# Design review: a minibinder for a PemK/MazF family toxin

The chemical problem at this site was to cover hydrophobic side chains and exposed glycine backbone while accommodating the acidic residues among them. The target was a type II toxin-antitoxin system toxin of the PemK/MazF family, from Lactobacillaceae, and the binder was a helical protein of 86 residues. All interfaces were modelled, and all binding effects were predicted from those models rather than measured.

Target sequence: MSSNYIPEQQDIVWINFQPSKANELKGRHPAVVLSNSGYTMVTGLVAVSPITHAADNRLKELFVPIKTNFGIEGFVNPLQFHTFSMAGRHVEFAGGLLDDASFAVVLRVHQQILNYV

Starting binder: MTEEEYRAEFREIWEKRKAIRKRATAQFVELLESMMRNAIANGADEEEAVEFYGGLIERVYSESAGQTEENPEPNFLKARERAEAQ

The two are predicted to dock like this:
């Protein structure tokens, strides 16, 4: 990993959704970490849902509006959850955690999608 | 942000992340132990399985051992400096 940072569940991070070789900052996108640090330590993978500015979506009522005191605001899109390799994704802590109420909503949506209790 | 506000915010995030990590690590270790028991039950060599899964469990615990409030990982200060510069 490019630093000693191991993402933890509920972290808000910056992450490249497309791997970049020459410009590590290109394609940076905010996201909330869904996976726990043990998963990442063992597998080198991190699971995230993106945070987006665009709420122009028929399903926007399922998006979770958020605002942070570290420059990230918009909507968590819990309908997308991606597993990425930490390698080449330039995963960086964005300055804080998603609040508990918003994260609980994200998890509830995933529980319904994935049918686990 | 004042120095007092920054310190209070860092402590809050640090303690919350520590609690999340403690719970999540215990759950993931239970998963690794369950996978080990399943492997043995399905015919894996017990000594090899214990060595493999025990090694993963040790890695999970050791990777967090060097983190302190004085040398935090993630580096909260650097992340906030980047955010404030935008």
């Amino acid at each position: 990993m490019s630093s000693n940072y191991i993402p933890e569940q509920q972290d808000i991070v910056w992450i490249n959704f497309q791997p970049s070789k020459a410009n590590e900052l290109k394609g940076r996108h905010p996201a909330v970490v869904l996976s726990n640090s043990g998963y990442t330590m063992v597998t080198g993978l991190v699971a995230v849902s993106p945070i987006t500015h665009a709420a122009d979506n028929r399903l926007k009522e399922l998006f979770v509006p958020i605002k942070t005191n570290f420059g990230i605001e918009g909507f968590v899109n819990p309908l997308q959850f991606h597993t990425f390799s930490m390698a080449g994704r330039h995963v960086e802590f964005a300055g804080g955690l998603l609040d508990d109420a918003s994260f609980a909503v994200v998890l509830r949506v995933h529980q319904q999608i994935l049918n686990y209790v | 942000m004042t120095e007092e506000e920054y310190r209070a915010e860092f402590r809050e995030i640090w303690e919350k992340r520590k609690a999340i990590r403690k719970r999540a690590t215990a759950q993931f270790v239970e998963l690794l132990e369950s996978m080990m028991r399943n492997a043995i039950a399905n015919g894996a060599d017990e000594e090899e399985a214990v060595e493999f899964y025990g090694g993963l469990i040790e890695r999970v615990y050791s990777e967090s051992a060097g983190q302190t409030e004085e040398n935090p990982e993630p580096n909260f200060l650097k992340a906030r400096e980047r955010a404030e510069a935008q």

The binder's first helix ran past target D11, L97 and Y39, its second met target M41 and V42, and its third lay along target Y5, F70 and F93. Below, residues belong to the binder unless marked as the target's. Each trial modified the current lead, initially the starting binder, and only predicted improvements were carried forward.

## 1. Position 76

The first change was F to V at position 76, in helix 3, where the ring rested on target G95. With valine in the sequence, predicted affinity was lower. V76 touched target F93 instead, and R80 lost its hydrogen bonds to target N69 and G95. The larger ring may have helped seat this helix.

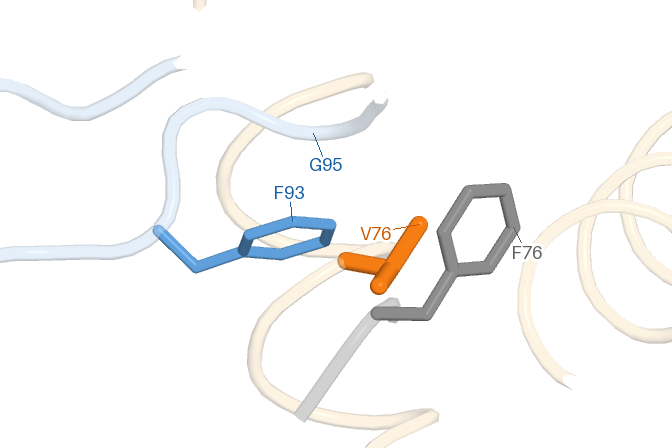
F to V at position 76, with the old side chain gray, the new one orange, and target F93 and G95 blue. These views use one predicted model apiece and draw its polar contacts as dashes; the text counts only contacts that most of the models share.

## 2. Positions 13, 75 and 82

This trial combined I to V at position 13, N to I at position 75 and R to H at position 82. I13, in helix 1, only grazed the target. In helix 3, N75 had no stable partner, while R82 paired with target E92 but sat near the positive target R28.

The changes made predicted binding far stronger, and all three entered the current lead. V13 met target G96, I75 lay against target Y5 and F93, and H82 contacted target W14 and R28 while hydrogen-bonding to target E92. Added hydrophobic burial and reduced charge repulsion were both plausible causes, but could not be separated.

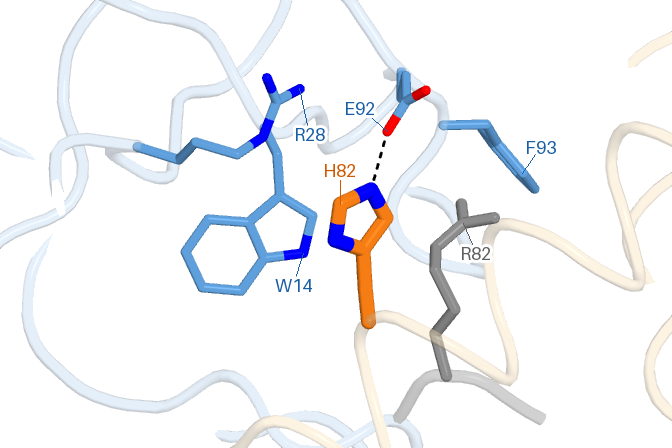
R to H at position 82, near target W14, R28, E92 and F93.

## 3. Positions 17 and 56

R to N at position 17 accompanied L to I at position 56. R17, in helix 1, formed a salt bridge with target D11 and a hydrogen bond to the backbone of target I6. L56, in helix 2, touched target V42. The current lead remained the better predicted binder by far. The variant could not be placed reliably, though asparagine's shorter reach and missing charge offered a possible explanation.

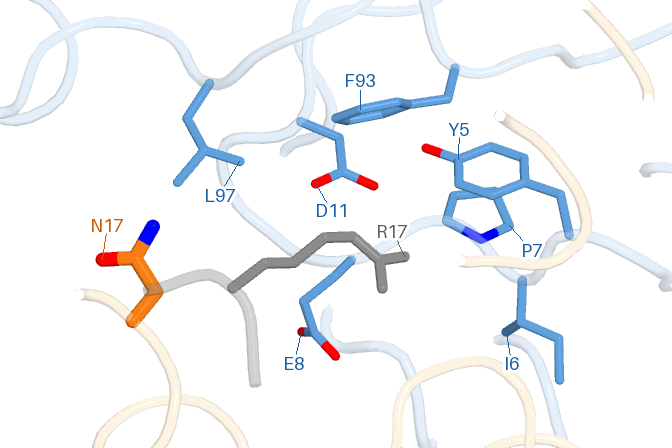
R to N at position 17, overlaid on the earlier pose near target I6, D11 and L97.

## 4. Position 72

P to F at position 72 replaced a helix 3 residue with no lasting target contact. Predicted affinity was gained, and the change was kept. F72 also lacked a steady partner, but R17 now touched target F93 and Q67 reached target I6. The benefit may have been indirect, through a shift in the helix.

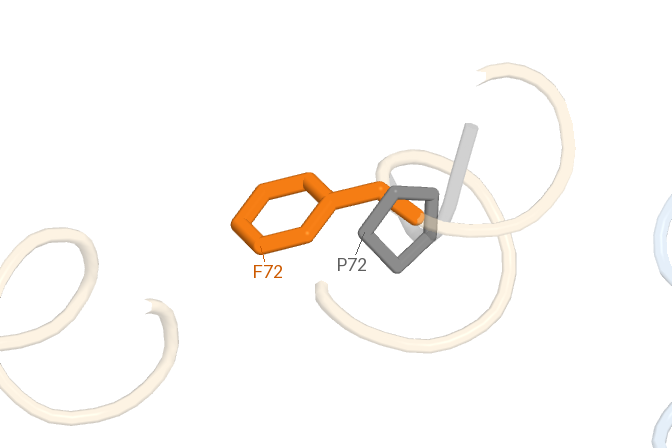
P to F at position 72, with no target residue close enough to draw.

## 5. Position 63

E to Y at position 63 altered a helix 2 residue resting against target M41. Predicted binding went down against the current lead. Y63 added contacts with target I6 and S37 and a hydrogen bond to target E8, while R17 and Q67 lost their hold on target I6. In this sequence, those losses may have outweighed the wider coverage.

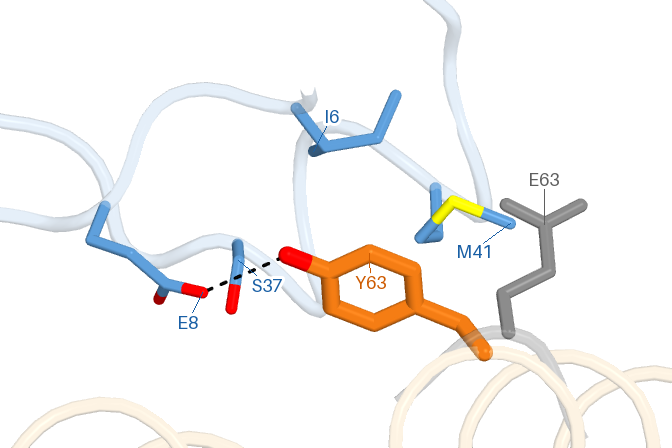
E to Y at position 63, with target I6, E8, S37 and M41.

## 6. Positions 10 and 17

Helix 1 received F to I at position 10 and R to Y at position 17. F10 had no consistent contact, whereas R17 paired with target D11 and leaned on target E8, F93 and L97. In the prediction, this mutant looked like a large step backward. No dependable pose emerged, but tyrosine's inability to form the salt bridge may have contributed.

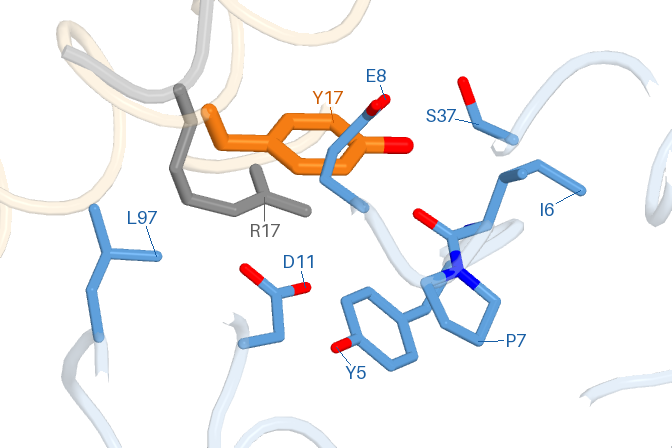
R to Y at position 17, laid onto the earlier pose beside target E8, D11 and L97.

## 7. Positions 56 and 74

L to I at position 56 was paired with P to G at position 74. L56 touched target V42, and P74, in helix 3, touched target S3. With both in place, predicted affinity was essentially unchanged, so neither was kept. I56 still met target V42, while G74 had no stable contact. Either aliphatic side chain probably sufficed at position 56, unless opposing effects cancelled.

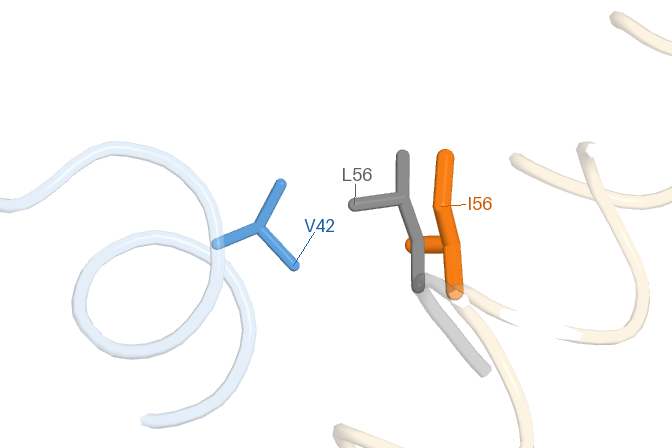
L to I at position 56, beside target V42.

## 8. Positions 67, 75 and 79

The changes were Q to D at position 67, I to Q at position 75 and A to F at position 79. Loop residue Q67 touched target I6, I75 covered target Y5 and F93, and A79, in helix 3, sat against target F93 and A94.

Together they made predicted binding much weaker. D67 lost contact, Q75 only brushed target F93, and F79 met target F70 instead. Poorer hydrophobic coverage of target F93 was a likely factor, although no change was isolated.

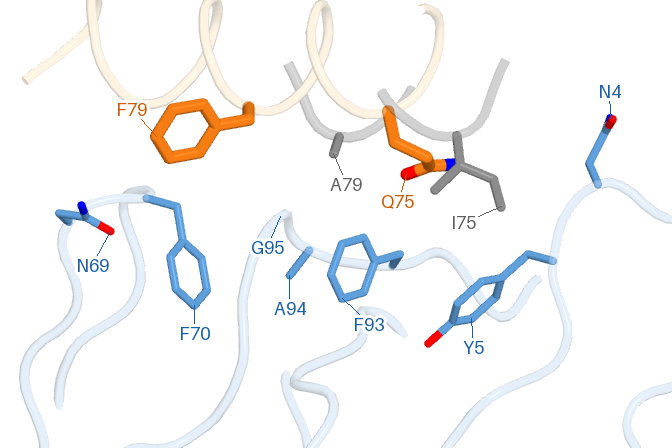
I to Q at position 75 and A to F at position 79, near target Y5, F70, F93 and A94.

## 9. Positions 9, 67 and 70

This trial made E to D at position 9, Q to F at position 67 and E to W at position 70. E9 grazed target N69, Q67 touched target I6, and E70 had no regular partner. The current lead was predicted to bind far better than the variant. Without a trustworthy pose, contacts could not explain why.

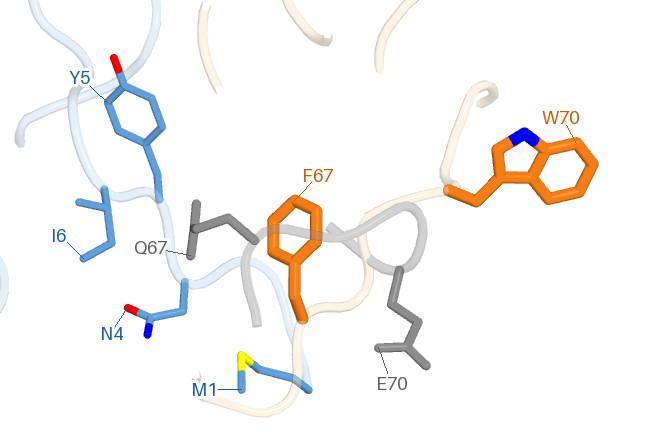
Q to F at position 67 and E to W at position 70, overlaid on the earlier pose near target N4, Y5 and I6.

## 10. Positions 59 and 63

Helix 2 received R to M at position 59 and E to Y at position 63. R59 hydrogen-bonded to the backbone of target V42, and E63 touched target M41. Predicted affinity rose as a result, and the pair joined the current lead.

Both new side chains lay against target M41, with Y63 extending to target I6 and S37. Since the tyrosine alone had fared worse, methionine made the difference here, perhaps by completing a nonpolar surface around target M41. M59 was never tried alone, so the tyrosine's share remained uncertain.

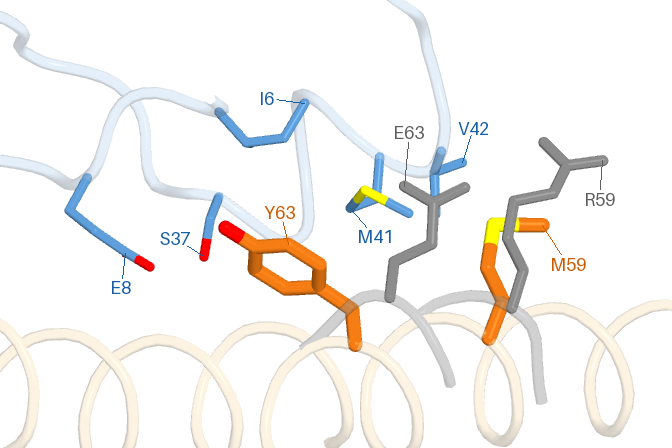
R to M at position 59 and E to Y at position 63, with target I6, S37, M41 and V42.

## 11. Positions 63 and 75

Y to E at position 63 came with I to T at position 75. Y63 spanned target I6, S37 and M41, and I75 covered target Y5 and F93. Predicted binding fell steeply against the current lead. E63 retained only target M41, and T75 only target F93. Both changes reduced nonpolar surface, and either could have driven the loss.

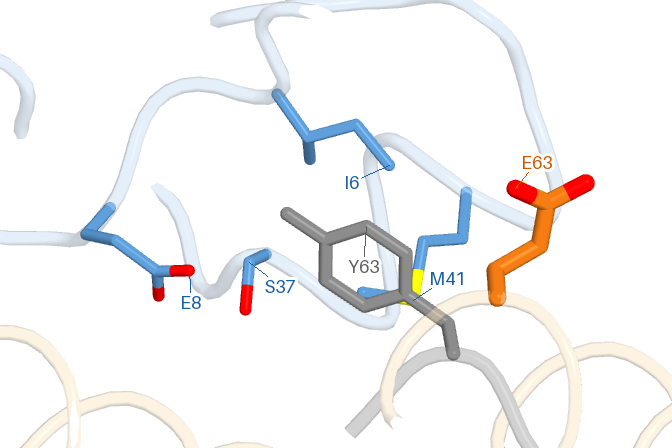
Y to E at position 63, near target I6, S37 and M41.

## 12. Positions 9, 21 and 72

The changes were E to R at position 9, R to K at position 21 and F to L at position 72. In helix 1, E9 skimmed target N69 and R21 rested on target E8, while F72 had by now reached target F93.

The mutant looked much worse in predicted binding. R9 hydrogen-bonded to target N69, but K21 scarcely reached target E8 and L72 lost contact. The shorter side chains at positions 21 and 72 may have cost more than the new bond returned.

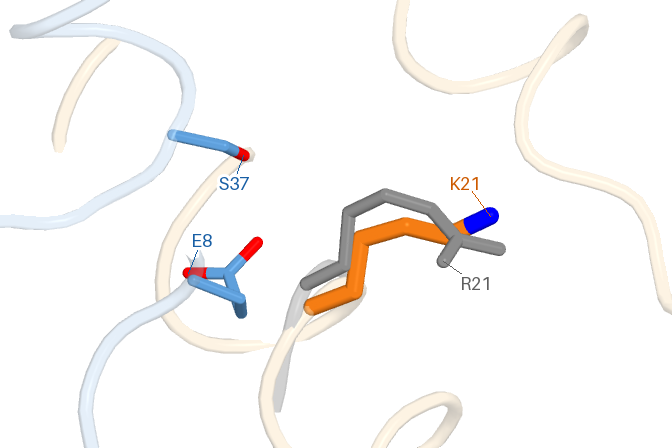
R to K at position 21, with target E8 and S37.

## 13. Position 17

R to N at position 17 was next made alone. The arginine paired with target D11 and lay across target E8, F93 and L97. Once asparagine was in, predicted affinity was far lower. N17 hydrogen-bonded to target D11 but lost the salt bridge and the surrounding packing. The position apparently needed arginine's charge, its length, or both.

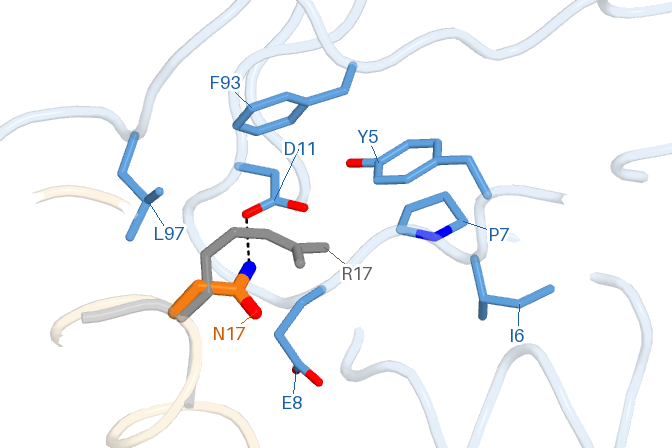
R to N at position 17, among target E8, D11, F93 and L97.

## 14. Positions 9, 17 and 28

Helix 1 took E to N at position 9, R to I at position 17 and F to L at position 28. E9 brushed target N69, R17 paired with target D11, and F28 covered target N36, G38, Y39 and V42. These changes made predicted binding far weaker. No reliable pose was found, though the preceding trial suggested that losing R17 could have been enough.

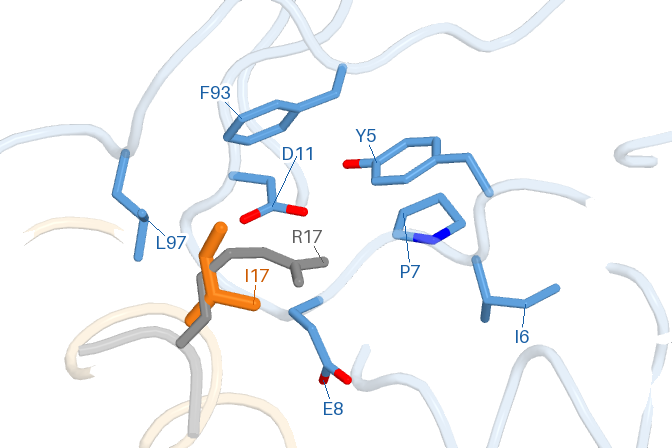
R to I at position 17, superimposed on the earlier pose near target E8, D11 and L97.

## 15. Positions 16, 28 and 76

This trial combined K to W at position 16, F to L at position 28 and F to M at position 76. K16, in helix 1, touched target L97 and formed a salt bridge with target D100. F28 covered the patch around target Y39, and F76 grazed target F93 and G95.

The current lead far outperformed the variant in predicted binding. W16 spread across target L97 through D100, trading the salt bridge for a hydrogen bond. L28 kept only target G38, and M76 met target F93. The lost charge pair and reduced coverage at position 28 were both plausible causes.

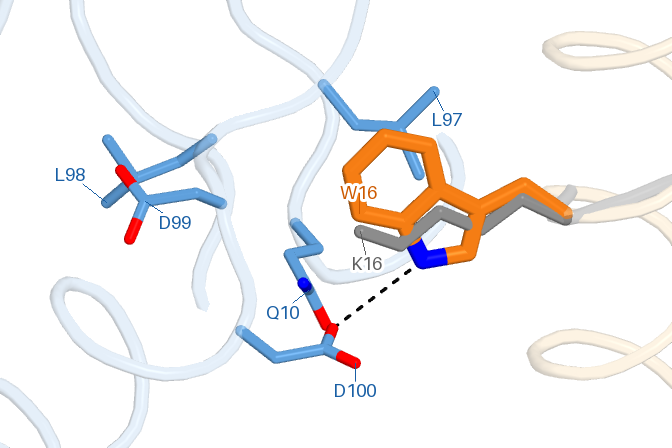
K to W at position 16, beside target L97, L98, D99 and D100.

## 16. Position 75

I to Q at position 75 replaced the side chain lying on target Y5 and F93. Much predicted affinity was lost as a result. Q75 found no stable partner, and V13 and F72 also came away from target F93. A polar amide probably suited these aromatic rings poorly, and isoleucine may have supported the neighbouring contacts too.

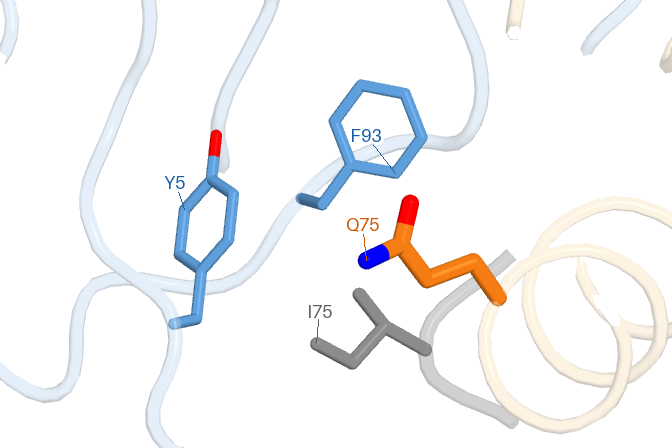
I to Q at position 75, with target Y5 and F93.

## 17. Positions 28 and 79

F to Y at position 28 accompanied A to Y at position 79. F28 touched target N36, G38, Y39 and V42, and A79 touched target F93 and A94. Predicted binding was sharply down against the current lead. Y28 lost target N36, while Y79 lost target A94 and hydrogen-bonded to target E92, whose salt bridge with binder K78 disappeared. An unsatisfied hydroxyl at position 28 or excess bulk at position 79 could have been responsible.

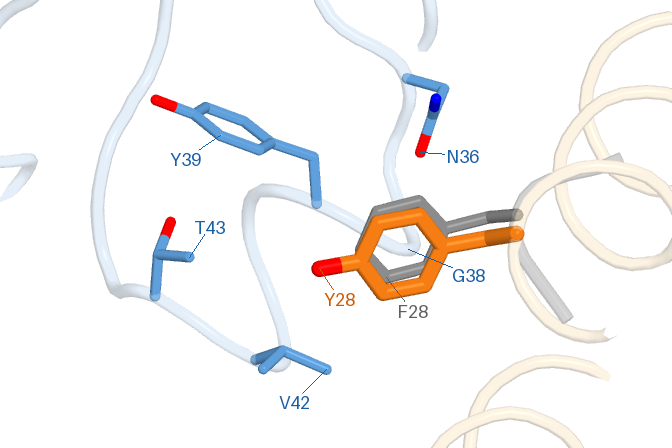
F to Y at position 28, near target N36, G38, Y39 and V42.

## 18. Positions 17 and 80

R to P at position 17 was paired with R to T at position 80. R17 bridged to target D11, while R80, in helix 3, lay on target F70 and hydrogen-bonded to the backbone of target G95. The prediction pointed to a major step backward, with no credible bound pose. Proline removed the charge and probably distorted helix 1, leaving threonine's effect unknown.

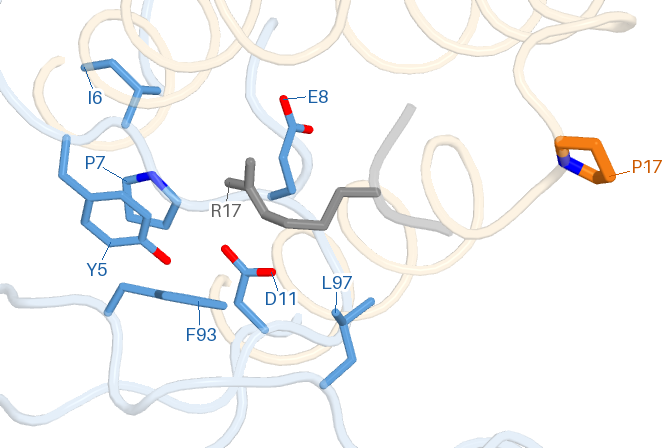
R to P at position 17, laid onto the earlier pose near target D11, F93 and L97.

## 19. Position 63

Y to L at position 63 replaced the ring spanning target I6, S37 and M41. With leucine in place, predicted affinity was about the same, and the current lead stayed. L63 touched only target M41, while R17 regained its hydrogen bond to target I6 and R21 its salt bridge with target E8. These may have offset the reduced packing.

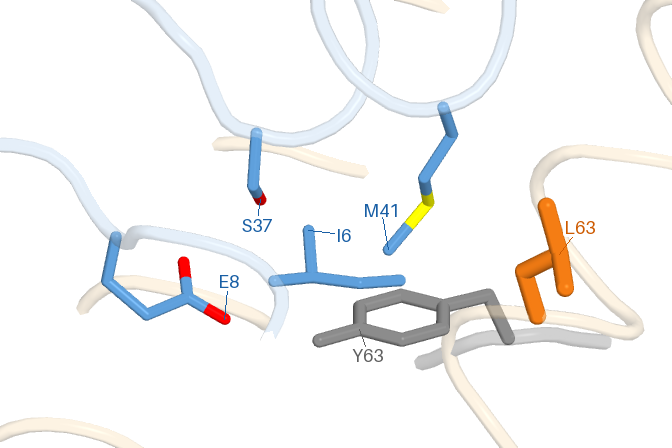
Y to L at position 63, with target I6, E8, S37 and M41.

## The resulting design

The best design came from trial 10 and was predicted to bind far better than the start, with a confidently modelled interface. Its new residues were V13, M59, Y63, F72, I75 and H82.

Final binder: MTEEEYRAEFREVWEKRKAIRKRATAQFVELLESMMRNAIANGADEEEAVEFYGGLIEMVYSYSAGQTEENFEPIFLKAREHAEAQ

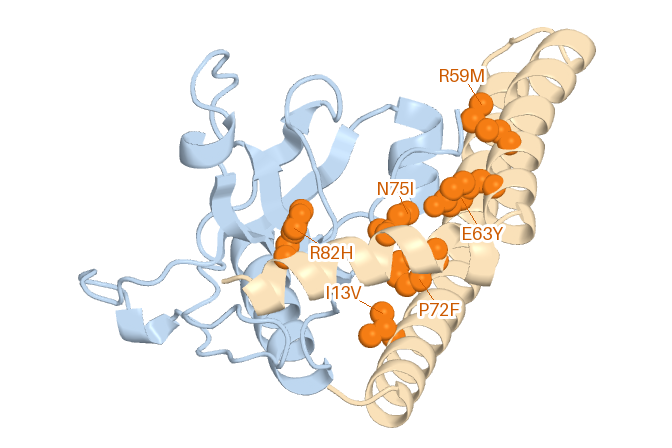
The final complex, with the target pale blue, the binder pale orange and the side chains that differ from the start as orange spheres.

## What this target wanted from a binder

The predictions most clearly favored arginine at position 17, paired with target D11, and hydrophobic isoleucine at position 75, against target Y5 and F93. Replacing either alone with a neutral amide caused a large predicted loss. They also favored phenylalanine over proline at position 72. Around target M41, they favored methionine at position 59 alongside tyrosine or leucine at position 63.

Evidence from combined changes was less direct. It supported lysine at position 16 facing target D100, arginine at position 21 near target E8, phenylalanine at position 28 over target G38 and Y39, an aliphatic residue at position 56 and a small one at position 79.

The predictions argued against any tested replacement of R17, polar residues at position 75, valine at position 76, and Y63 alongside R59. New contacts alone were a poor guide, since several variants gained them while giving up existing interactions and losing predicted affinity.